The target is the Thoeris anti-defense 2-like domain-containing protein.

Target sequence: MNIQEATKLAMEKGISIRRENQDVYGILPTNLQRYQCLVVSRHYKKKRQTAAGRWQPSADDLIADDWILDY

Starting nanobody, numbered sequentially rather than by an antibody scheme: QVQLVESGGGSVQPGESLRLSCQASGRLSDINSVAWYRQAPGKQRELVARINSYGLIIYGDSAWGRFTISRDNTRNTVYLQMTSLNVEDTAVYYCNGIRVLSPDGTEVDDYWGRGTQVTVSS

Predicted structure:
């Protein structure tokens, strides 16, 4: 998915997105003033998920088509 | 199928506290996220707080700093502790649960409780 498609689905479901080959963290998209889009640890066998701050995308991130849901 | 039942609503004065409970009929750990939403008359439903199965918490703009969401998997219950309530917090509070069904995350079950009324008046 491109970033627009992935972000829309993630917001509807309250879940994260990630680049397909990113195995460390994902992005939790929100329209909340405090959070905006958060960098979060991946939903992968982990017992706990943490947030690392607001996401600062690269230009490559914005045009990428390898976005997938992360839950 | 999962049923969500809210409780703990009521009438209070400004500055007081309430604790809402959302009890799930199935295993809470099988639900990917649980959220509290609220809807006041004439307003759109808004997110109050969300907690996922991995412990990540986010708060809606109106709730941050005053409300605390927590989860007790032993009791299959999610709580919303509300403090410093004001008249603008008057609403029906709904519990929402999302269970992801498909490996790609595109299919979900979306569960809603009936809601519990919170009224803050002087």
């Amino acid at each position: 998915m491109n970033i627009q498609e992935a972000t829309k689905l993630a917001m509807e479901k309250g879940i994260s997105i990630r680049r397909e080959n990113q195995d460390v963290y994902g992005i939790l998209p929100t329209n909340l003033q405090r959070y905006q889009c958060l960098v979060v640890s991946r939903h992968y066998k982990k017992k706990r998920q943490t947030a690392a701050g607001r996401w600062q995308p690269s230009a490559d991130d914005l045009i990428a088509d390898d976005w997938i849901l992360d839950y | 199928q999962v049923q969500l039942v809210e409780s703990g609503g009521g009438s209070v004065q400004p500055g007081e506290s309430l604790r809402l409970s959302c009890q799930a009929s199935g295993r809470l750990s099988d639900i990917n996220s649980v959220a509290w939403y609220r809807q006041a008359p004439g307003k759109q439903r808004e997110l109050v707080a969300r907690i996922n199965s991995y412990g990540l918490i986010i708060y809606g703009d109106s709730a941050w700093g005053r409300f605390t969401i927590s989860r007790d998997n032993t009791r299959n219950t999610v709580y919303l502790q509300m403090t410093s309530l004001n008249v603008e917090d008057t609403a029906v509070y709904y519990c929402n649960g999302i269970r992801v069904l498909s490996p790609d995350g595109t299919e979900v079950d979306d569960y809603w409780g009936r809601g519990t009324q919170v009224t803050v008046s002087s």

Every structure and binding outcome described here comes from prediction, and none from measurement.

## Step 1: D104S

Asp104, in the binder's CDR3, only grazes the target's Leu69 and Tyr71. With D104S, the binder's hold is predicted to stay about the same, and the starting design remains the current lead. Serine is just as peripheral, which suggests that the acidic group contributes little.

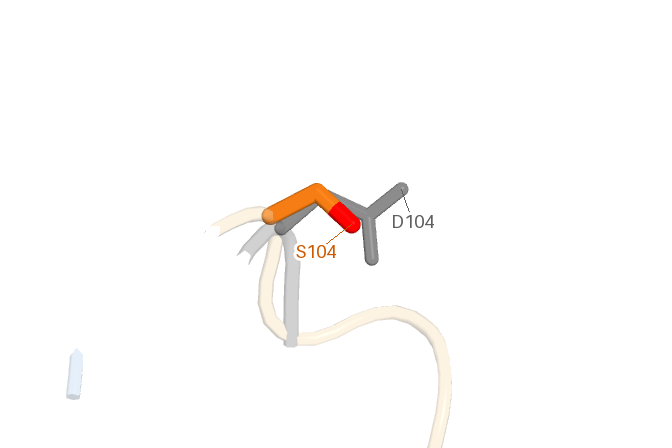
D104S has no target residue near enough to draw; close-ups show old side chains in gray, new ones in orange and target residues in blue. Only one of the repeated predictions is pictured each time, with dashes for its possible hydrogen bonds; some don't hold up in repeat predictions, and the text doesn't count them.

## Step 2: Y54T/Y59I

In CDR2, Tyr54 lies against the target's Lys47, Arg48, Gln49 and Tyr71 and forms a backbone-to-backbone hydrogen bond with Gln49. The backbone of the binder's Tyr59 bonds to the target's Tyr35. Y54T/Y59I impairs predicted binding and is dropped. The variant has no reliably modelled position on the target. Losing the broad ring of Tyr54 is a plausible cause, although Y59I cannot be excluded.

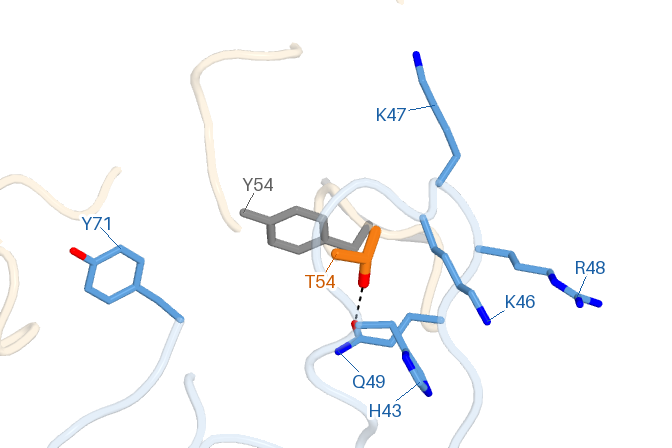
Y54T, with target residues including Lys47, Arg48, Gln49 and Tyr71.

## Step 3: S33I

Ser33, in CDR1, makes only glancing contact with the target's Lys13. The binder with S33I is expected to bind more avidly, and it becomes the current lead. Isoleucine rests against the target's Gly14. Glycine leaves its backbone exposed, and a larger nonpolar neighbour probably covers surface that serine cannot reach.

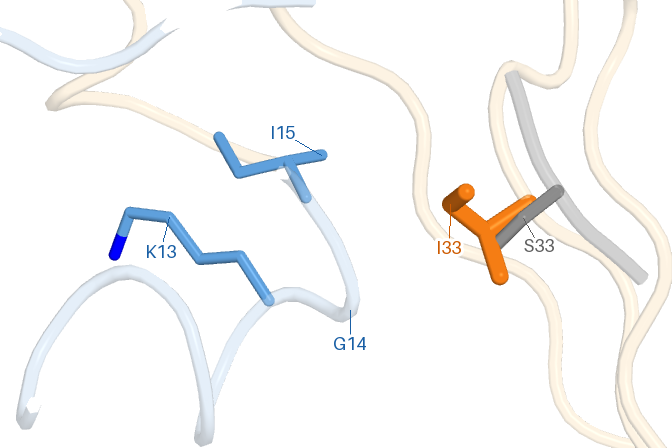
S33I, with target Lys13, Gly14 and Ile15.

## Step 4: I98M/D104V

Within CDR3 of the current lead, Ile98 brushes the target's Lys13, and Asp104 its Leu69 and Tyr71. Predicted affinity for the I98M/D104V variant goes down, and the pair is discarded. Met98 settles against Lys13, while Val104 has no lasting contact. The binder's Pro103, Gly105 and Thr106 gain contacts, but its Val108 leaves Lys13. These exchanges do not clearly explain the decline.

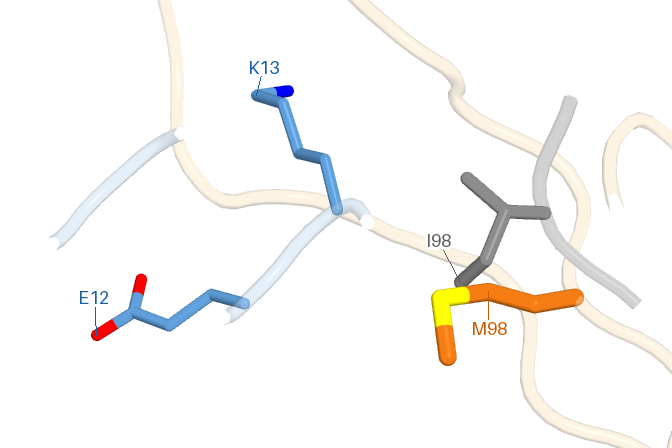
I98M, with target Glu12 and Lys13.

## Step 5: N52Q/I98K/L101V/G105M

Asn52, in CDR2, hydrogen-bonds to the target's Gln49. In CDR3, Ile98 skims the target's Lys13, Leu101 has no persistent partner, and Gly105 lightly touches its Lys13, Ile15, Leu69 and Tyr71. When the binder is modified by N52Q/I98K/L101V/G105M, its computed affinity rises, and all four changes enter the current lead.

Gln52 keeps the bond to Gln49 and also reaches Tyr71, the target's terminal residue. Lys98 lies along the target's Lys13 and Gly14, Val101 stays unengaged, and Met105 spreads over its Ile15, Leu69, Asp70 and Tyr71. The binder's Asn32 and Ile33 now meet Tyr71, while Ile33 leaves Gly14 and its Ser102 loses a bond to Tyr71. Covering a largely hydrophobic patch with methionine and enclosing Tyr71 are plausible benefits, but no single change can be credited.

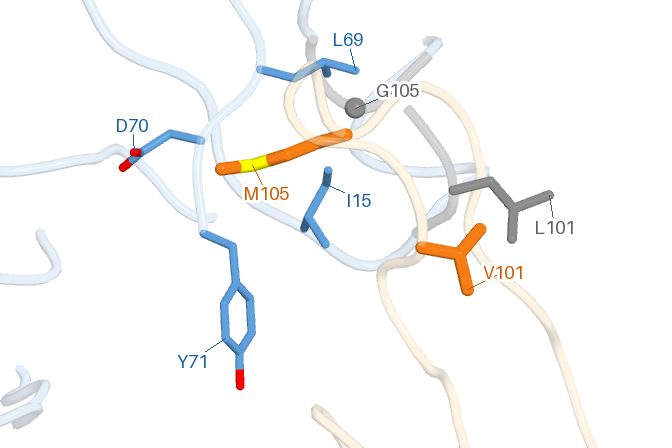
G105M and L101V, with target Ile15, Leu69, Asp70 and Tyr71.

## Step 6: I58M/Y59K/D104W/T106V

In CDR2, Ile58 contacts the target's Leu28 and Tyr35, and the Tyr59 backbone bonds to Tyr35. In CDR3, Asp104 grazes the target's Leu69, and the Thr106 backbone bonds to its Lys13. With I58M/Y59K/D104W/T106V, the predicted hold loosens sharply, and the set is rejected. Met58 adds the target's Thr30 and Lys59 keeps the backbone bond, but Trp104 finds no stable partner, and Val106 trades its bond for packing against Lys13 and Leu69. The binder's Gln52 and Ser53 also lose interactions with Tyr71, so the cost may extend beyond the changed sites.

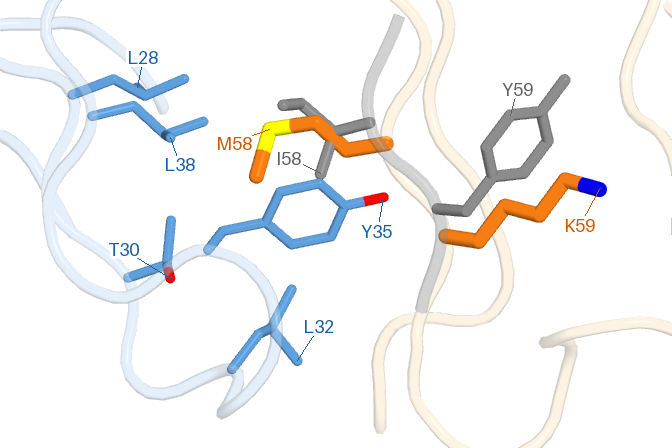
I58M and Y59K, with target Leu28, Thr30, Leu32, Tyr35 and Leu38.

## Step 7: Y54L/L56F

The binder's Tyr54 covers the target strand from Lys47 to Gln49, and its CDR2 neighbour Leu56 sits against the target's Val40 and Ala51. Y54L/L56F severely impairs modelled binding and is not kept. No dependable binding arrangement emerges. Leucine may cover the strand less well than tyrosine, or phenylalanine may crowd position 56; the pair cannot separate these explanations.

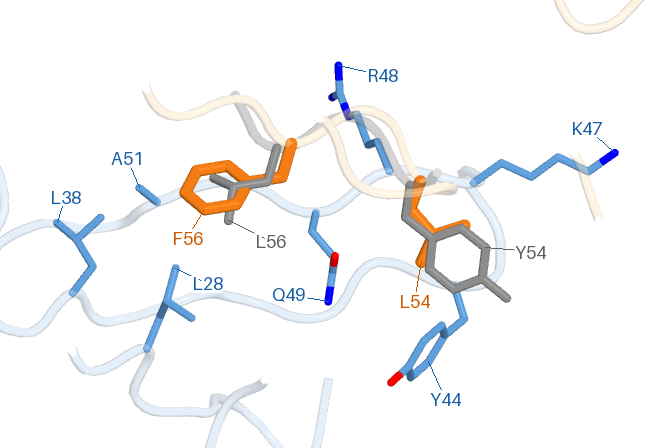
Y54L and L56F, with target residues including Lys47, Arg48, Gln49 and Ala51.

## Step 8: N32Y/V108L

Asn32, in CDR1, rests against the target's Tyr71 and makes a backbone hydrogen bond with it, while Val108, in CDR3, contacts the target's Lys13. The N32Y/V108L binder is expected to bind far less avidly than the current lead, which stands. Tyr32 bonds to the target's Gln49 and Tyr71 backbone, and Leu108 retains Lys13. However, the binder's Ile33, Gln52 and Ser53 all lose interactions with Tyr71, perhaps because the new ring displaces them.

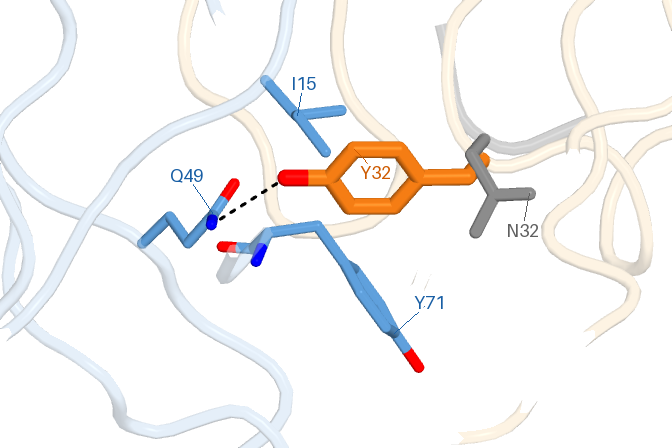
N32Y, with target Ile15, Gln49 and Tyr71.

## Step 9: Q52V

The binder's Gln52 bonds to the target's Gln49 and leans against its Tyr71. Predicted affinity for the Q52V variant drops steeply, so glutamine stays. Valine contacts the target's Leu28 instead, while the binder's Arg50 loses both Leu28 and its bond to the target's Gly14 backbone. A short nonpolar side chain cannot replace the amide's hydrogen bond, which probably helps to align CDR2.

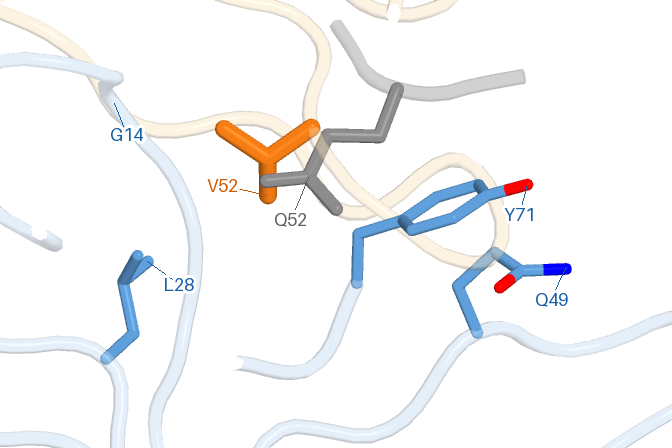
Q52V, with target Gly14, Leu28, Gln49 and Tyr71.

## Step 10: Q52F/V100N

The binder's Gln52 bridges the target's Gln49 and Tyr71, and Val100, in CDR3, also touches Tyr71. Once Q52F/V100N is introduced, computed affinity falls heavily, and neither change is retained. Like valine, Phe52 turns to the target's Leu28, and the binder's Arg50 loses the same interactions. Asn100 has no consistent contact. Extra bulk at 52 seems no substitute for an amide, though V100N may share the cost.

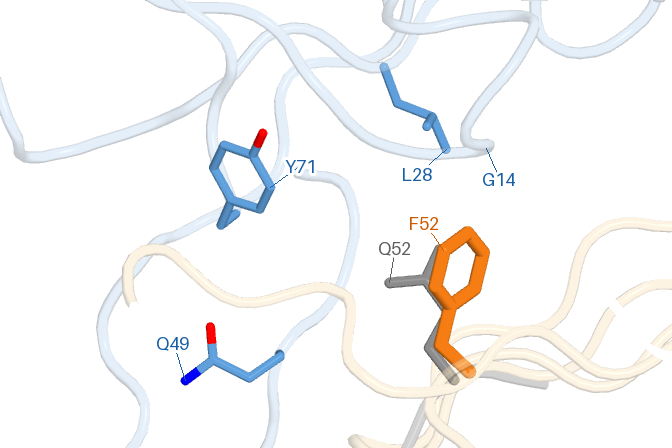
Q52F, with target Gly14, Leu28, Gln49 and Tyr71.

## Step 11: Y54E/T106I

The binder's Tyr54 lies along the target's Lys47, Arg48 and Gln49, and the backbone of its Thr106 bonds to the target's Lys13. With Y54E/T106I, the hold is predicted to loosen greatly, and the current lead is unchanged. The complex cannot be modelled with confidence. Glutamate might seem suited to the basic Lys47 and Arg48, but their long aliphatic stems may favor a ring. The share due to T106I is unresolved.

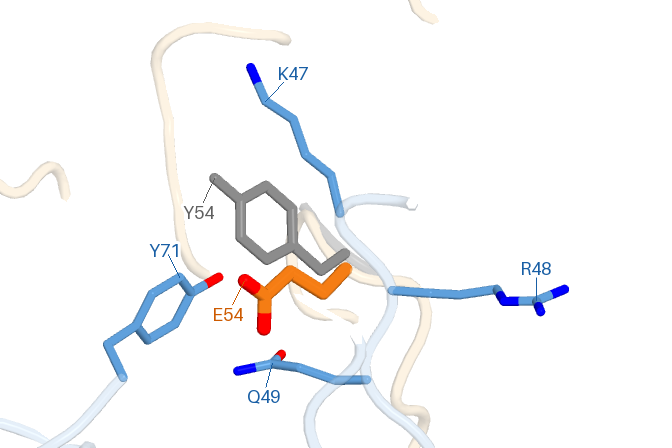
Y54E laid onto the earlier design's pose, with target Lys47, Arg48, Gln49 and Tyr71.

## Step 12: I58F

Ile58, in CDR2, nestles against the target's Leu28 and Tyr35. I58F greatly impairs predicted binding and is set aside. This change alone leaves the binder's placement uncertain. Both residues are hydrophobic, so shape is the likelier problem: a rigid ring may not fit without shifting the loop.

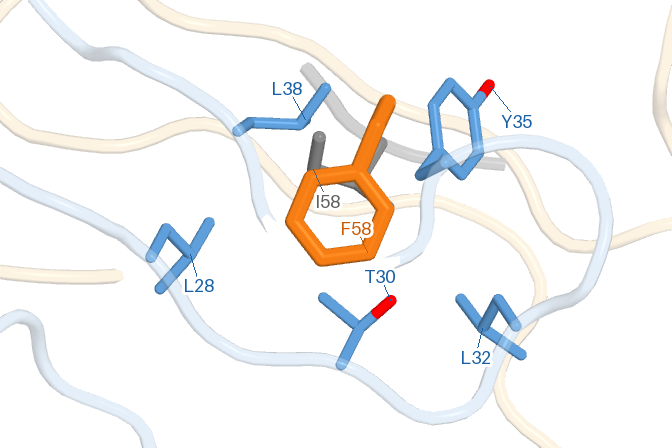
I58F, with target Leu28, Thr30, Leu32, Tyr35 and Leu38.

## Step 13: N32M/L56I

The binder's Asn32 engages the target's Tyr71, and its Leu56 contacts the target's Val40 and Ala51. The N32M/L56I binder is expected to bind much less avidly and is not carried forward. Met32 preserves the Tyr71 contacts, and Ile56 adds the target's Gln49 and Thr50. Yet the binder's Arg50, Gln52 and Asp61 lose packing against the target's Leu28, Tyr71 and Leu32, respectively. Branching nearer the backbone at 56 may shift CDR2.

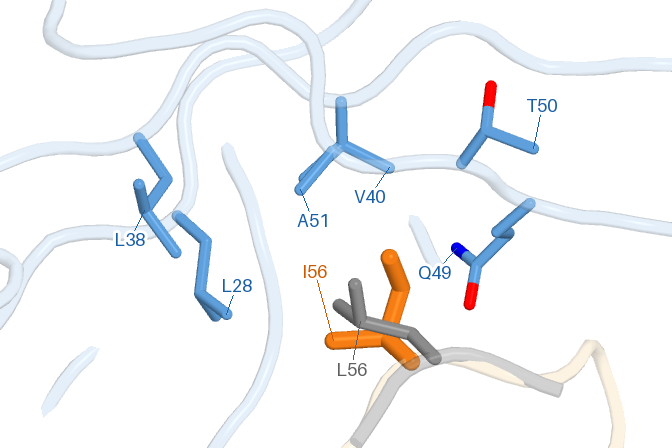
L56I, with target residues including Val40, Gln49, Thr50 and Ala51.

## Step 14: N32M

Here only the binder's Asn32, which touches and bonds to the target's Tyr71, is replaced. Predicted affinity for the N32M variant goes down, and asparagine stays. Methionine keeps both interactions, and only the contact between the binder's Lys98 and the target's Gly14 disappears, so the cause is unclear. The decline is smaller than in step 13, suggesting that L56I adds a penalty there.

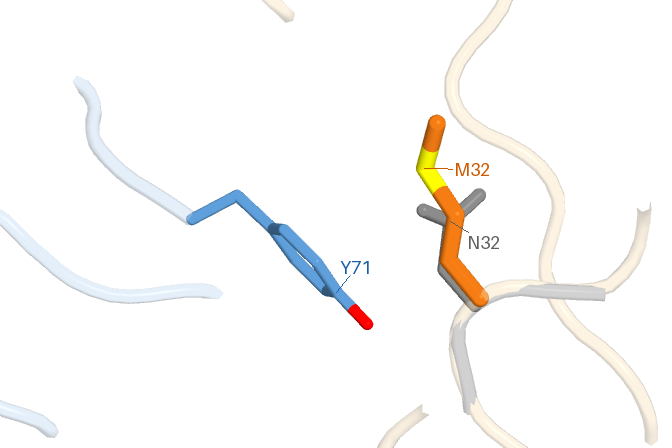
N32M, with target Tyr71.

## Step 15: D104W

Asp104, in CDR3, lies at the fringe of the target's Leu69. When the binder is modified by D104W, its computed affinity falls, and the change is dropped. Tryptophan finds no lasting partner, and the contacts offer no clear explanation. Since serine is tolerated in step 1, exposed hydrophobic bulk may be the liability.

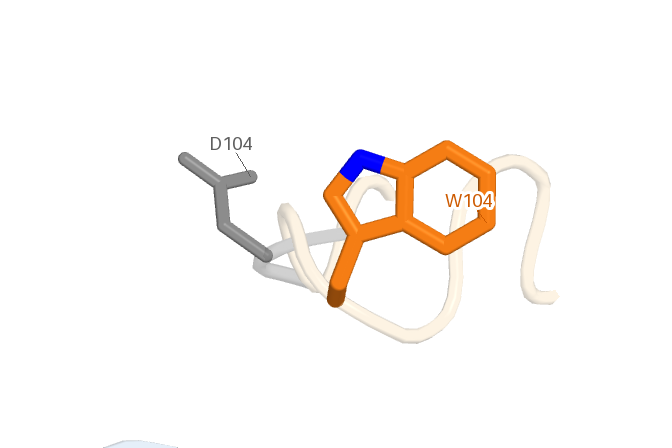
D104W, with no target residue close enough to draw.

## Step 16: S53K/T106I

Ser53, in CDR2, hydrogen-bonds to the target's Tyr71 through both backbone and side chain, while the binder's Thr106 backbone bonds to the target's Lys13. With S53K/T106I, the predicted hold loosens, and the current lead stands. Ile106 keeps its bond, but Lys53 has no stable contact and the binder's Gln52 slips off Tyr71. Poorer enclosure of Tyr71 is a likely cause, and either change could produce it.

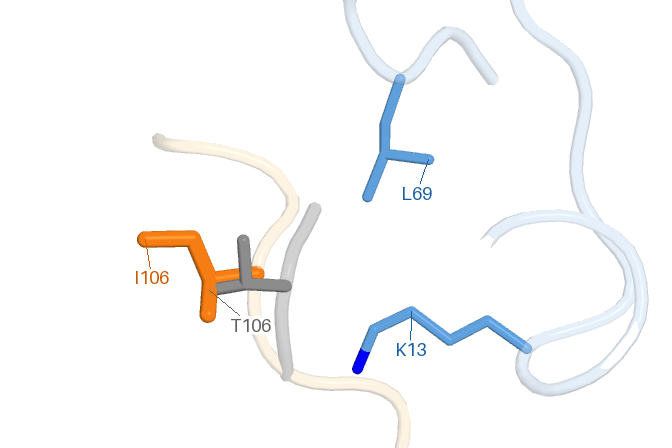
T106I, with target Lys13 and Leu69.

## Step 17: I33Y/S53N/Y54G/I58F

The binder's Ile33 and Ser53 both engage the target's Tyr71, Tyr54 covers its Lys47 to Gln49, and Ile58 meets its Leu28 and Tyr35. I33Y/S53N/Y54G/I58F severely impairs predicted binding and is discarded. Tyr33 moves to the target's Gly14, Asn53 disengages, and Gly54 keeps only the backbone bond to Gln49. Phe58 is accommodated here, adding the target's Leu32 and Leu38, but the binder's Arg50 loses its contacts. The additions apparently cannot offset the losses at Tyr71 and along the strand.

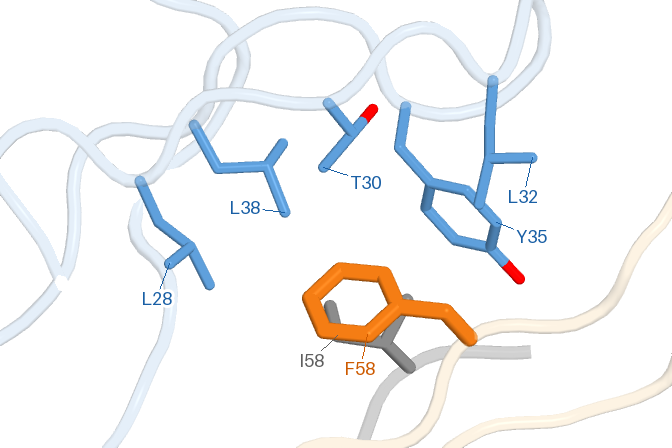
I58F, with target Leu28, Thr30, Leu32, Tyr35 and Leu38.

## Step 18: S53K/V100I

Ser53, in CDR2, bonds to the target's Tyr71, and Val100, in CDR3, lies against the same residue. The S53K/V100I binder is expected to bind more avidly and becomes the current lead. Lys53 retains the backbone bond, and Ile100 keeps the packing. The binder's Tyr54 now reaches Tyr71 too, and its Ile58 gains the target's Leu38. Isoleucine's extra carbon may improve the fit, although neither change is tested alone. Comparison with step 16 suggests that the effect of Lys53 depends on the accompanying change.

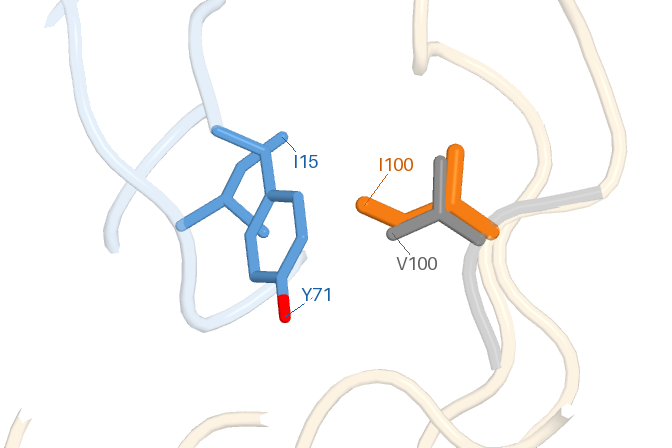
V100I, with target Ile15 and Tyr71.

## Step 19: I100Q

The binder's Ile100 presses against the target's Tyr71. Predicted affinity for the I100Q variant drops sharply, so isoleucine stays. Glutamine still touches Tyr71, but the binder's Asn32 and Lys53 lose their backbone bonds to it, and Gln52 loses its packing. A branched hydrophobic side chain probably holds Tyr71 in place for these other partners.

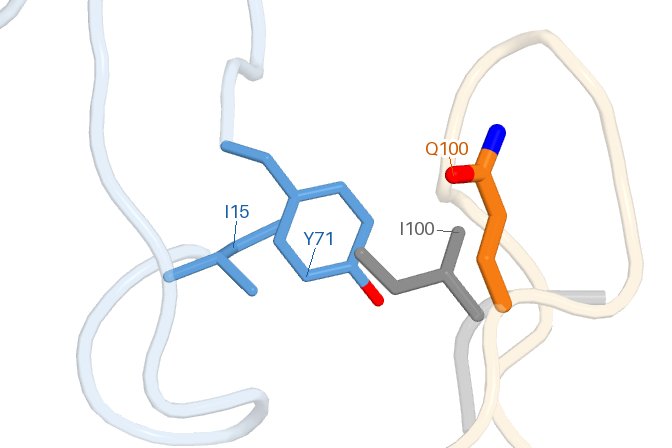
I100Q, with target Ile15 and Tyr71.

## What the target asks of a binder

The best design is that of step 18, which carries S33I/N52Q/S53K/I98K/V100I/L101V/G105M. It has a confidently modelled interface and is predicted to bind far better than the starting nanobody.

Final sequence: QVQLVESGGGSVQPGESLRLSCQASGRLSDINIVAWYRQAPGKQRELVARIQKYGLIIYGDSAWGRFTISRDNTRNTVYLQMTSLNVEDTAVYYCNGKRIVSPDMTEVDDYWGRGTQVTVSS

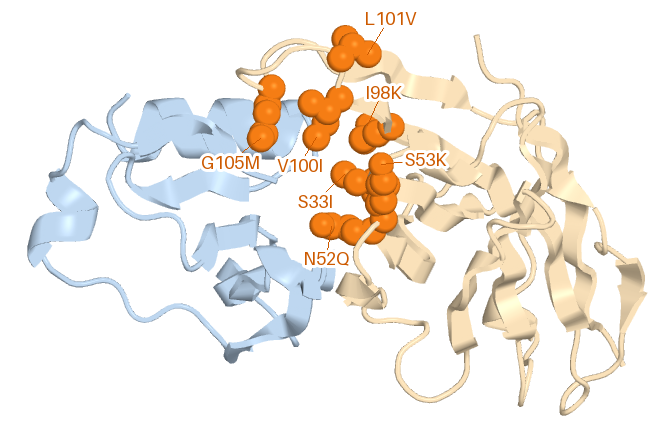
The final complex, with the target in pale blue, the binder in pale orange and side chains that differ from the start as orange spheres.

The predictions favor a binder that encloses the target's Tyr71 with all three CDRs. This calls for asparagine at binder position 32, isoleucine at 33, a backbone bond from 53, a branched hydrophobic residue at 100, and methionine at 105, which also covers the target's Ile15 and Leu69. Position 52 favors an amide that bonds to the target's Gln49.

Elsewhere in CDR2, the models favor Tyr54 along the target's Lys47 to Gln49, Leu56 against its Val40 and Ala51, and Ile58 against its Leu28, Tyr35 and Leu38, although the changes at 54 and 56 are never isolated. The binder's Arg50, Lys98, Thr106 and Val108 hold the target's Lys13 and Gly14, while Tyr59, Asp61 and Trp64 meet the target loop from Leu32 to Tyr35.

The predictions disfavor nonpolar residues at 52, polar ones at 100, phenylalanine at 58, larger side chains at 32 and hydrophobic bulk at 104. New contacts rarely pay in these models when they come at the expense of those around the target's Tyr71.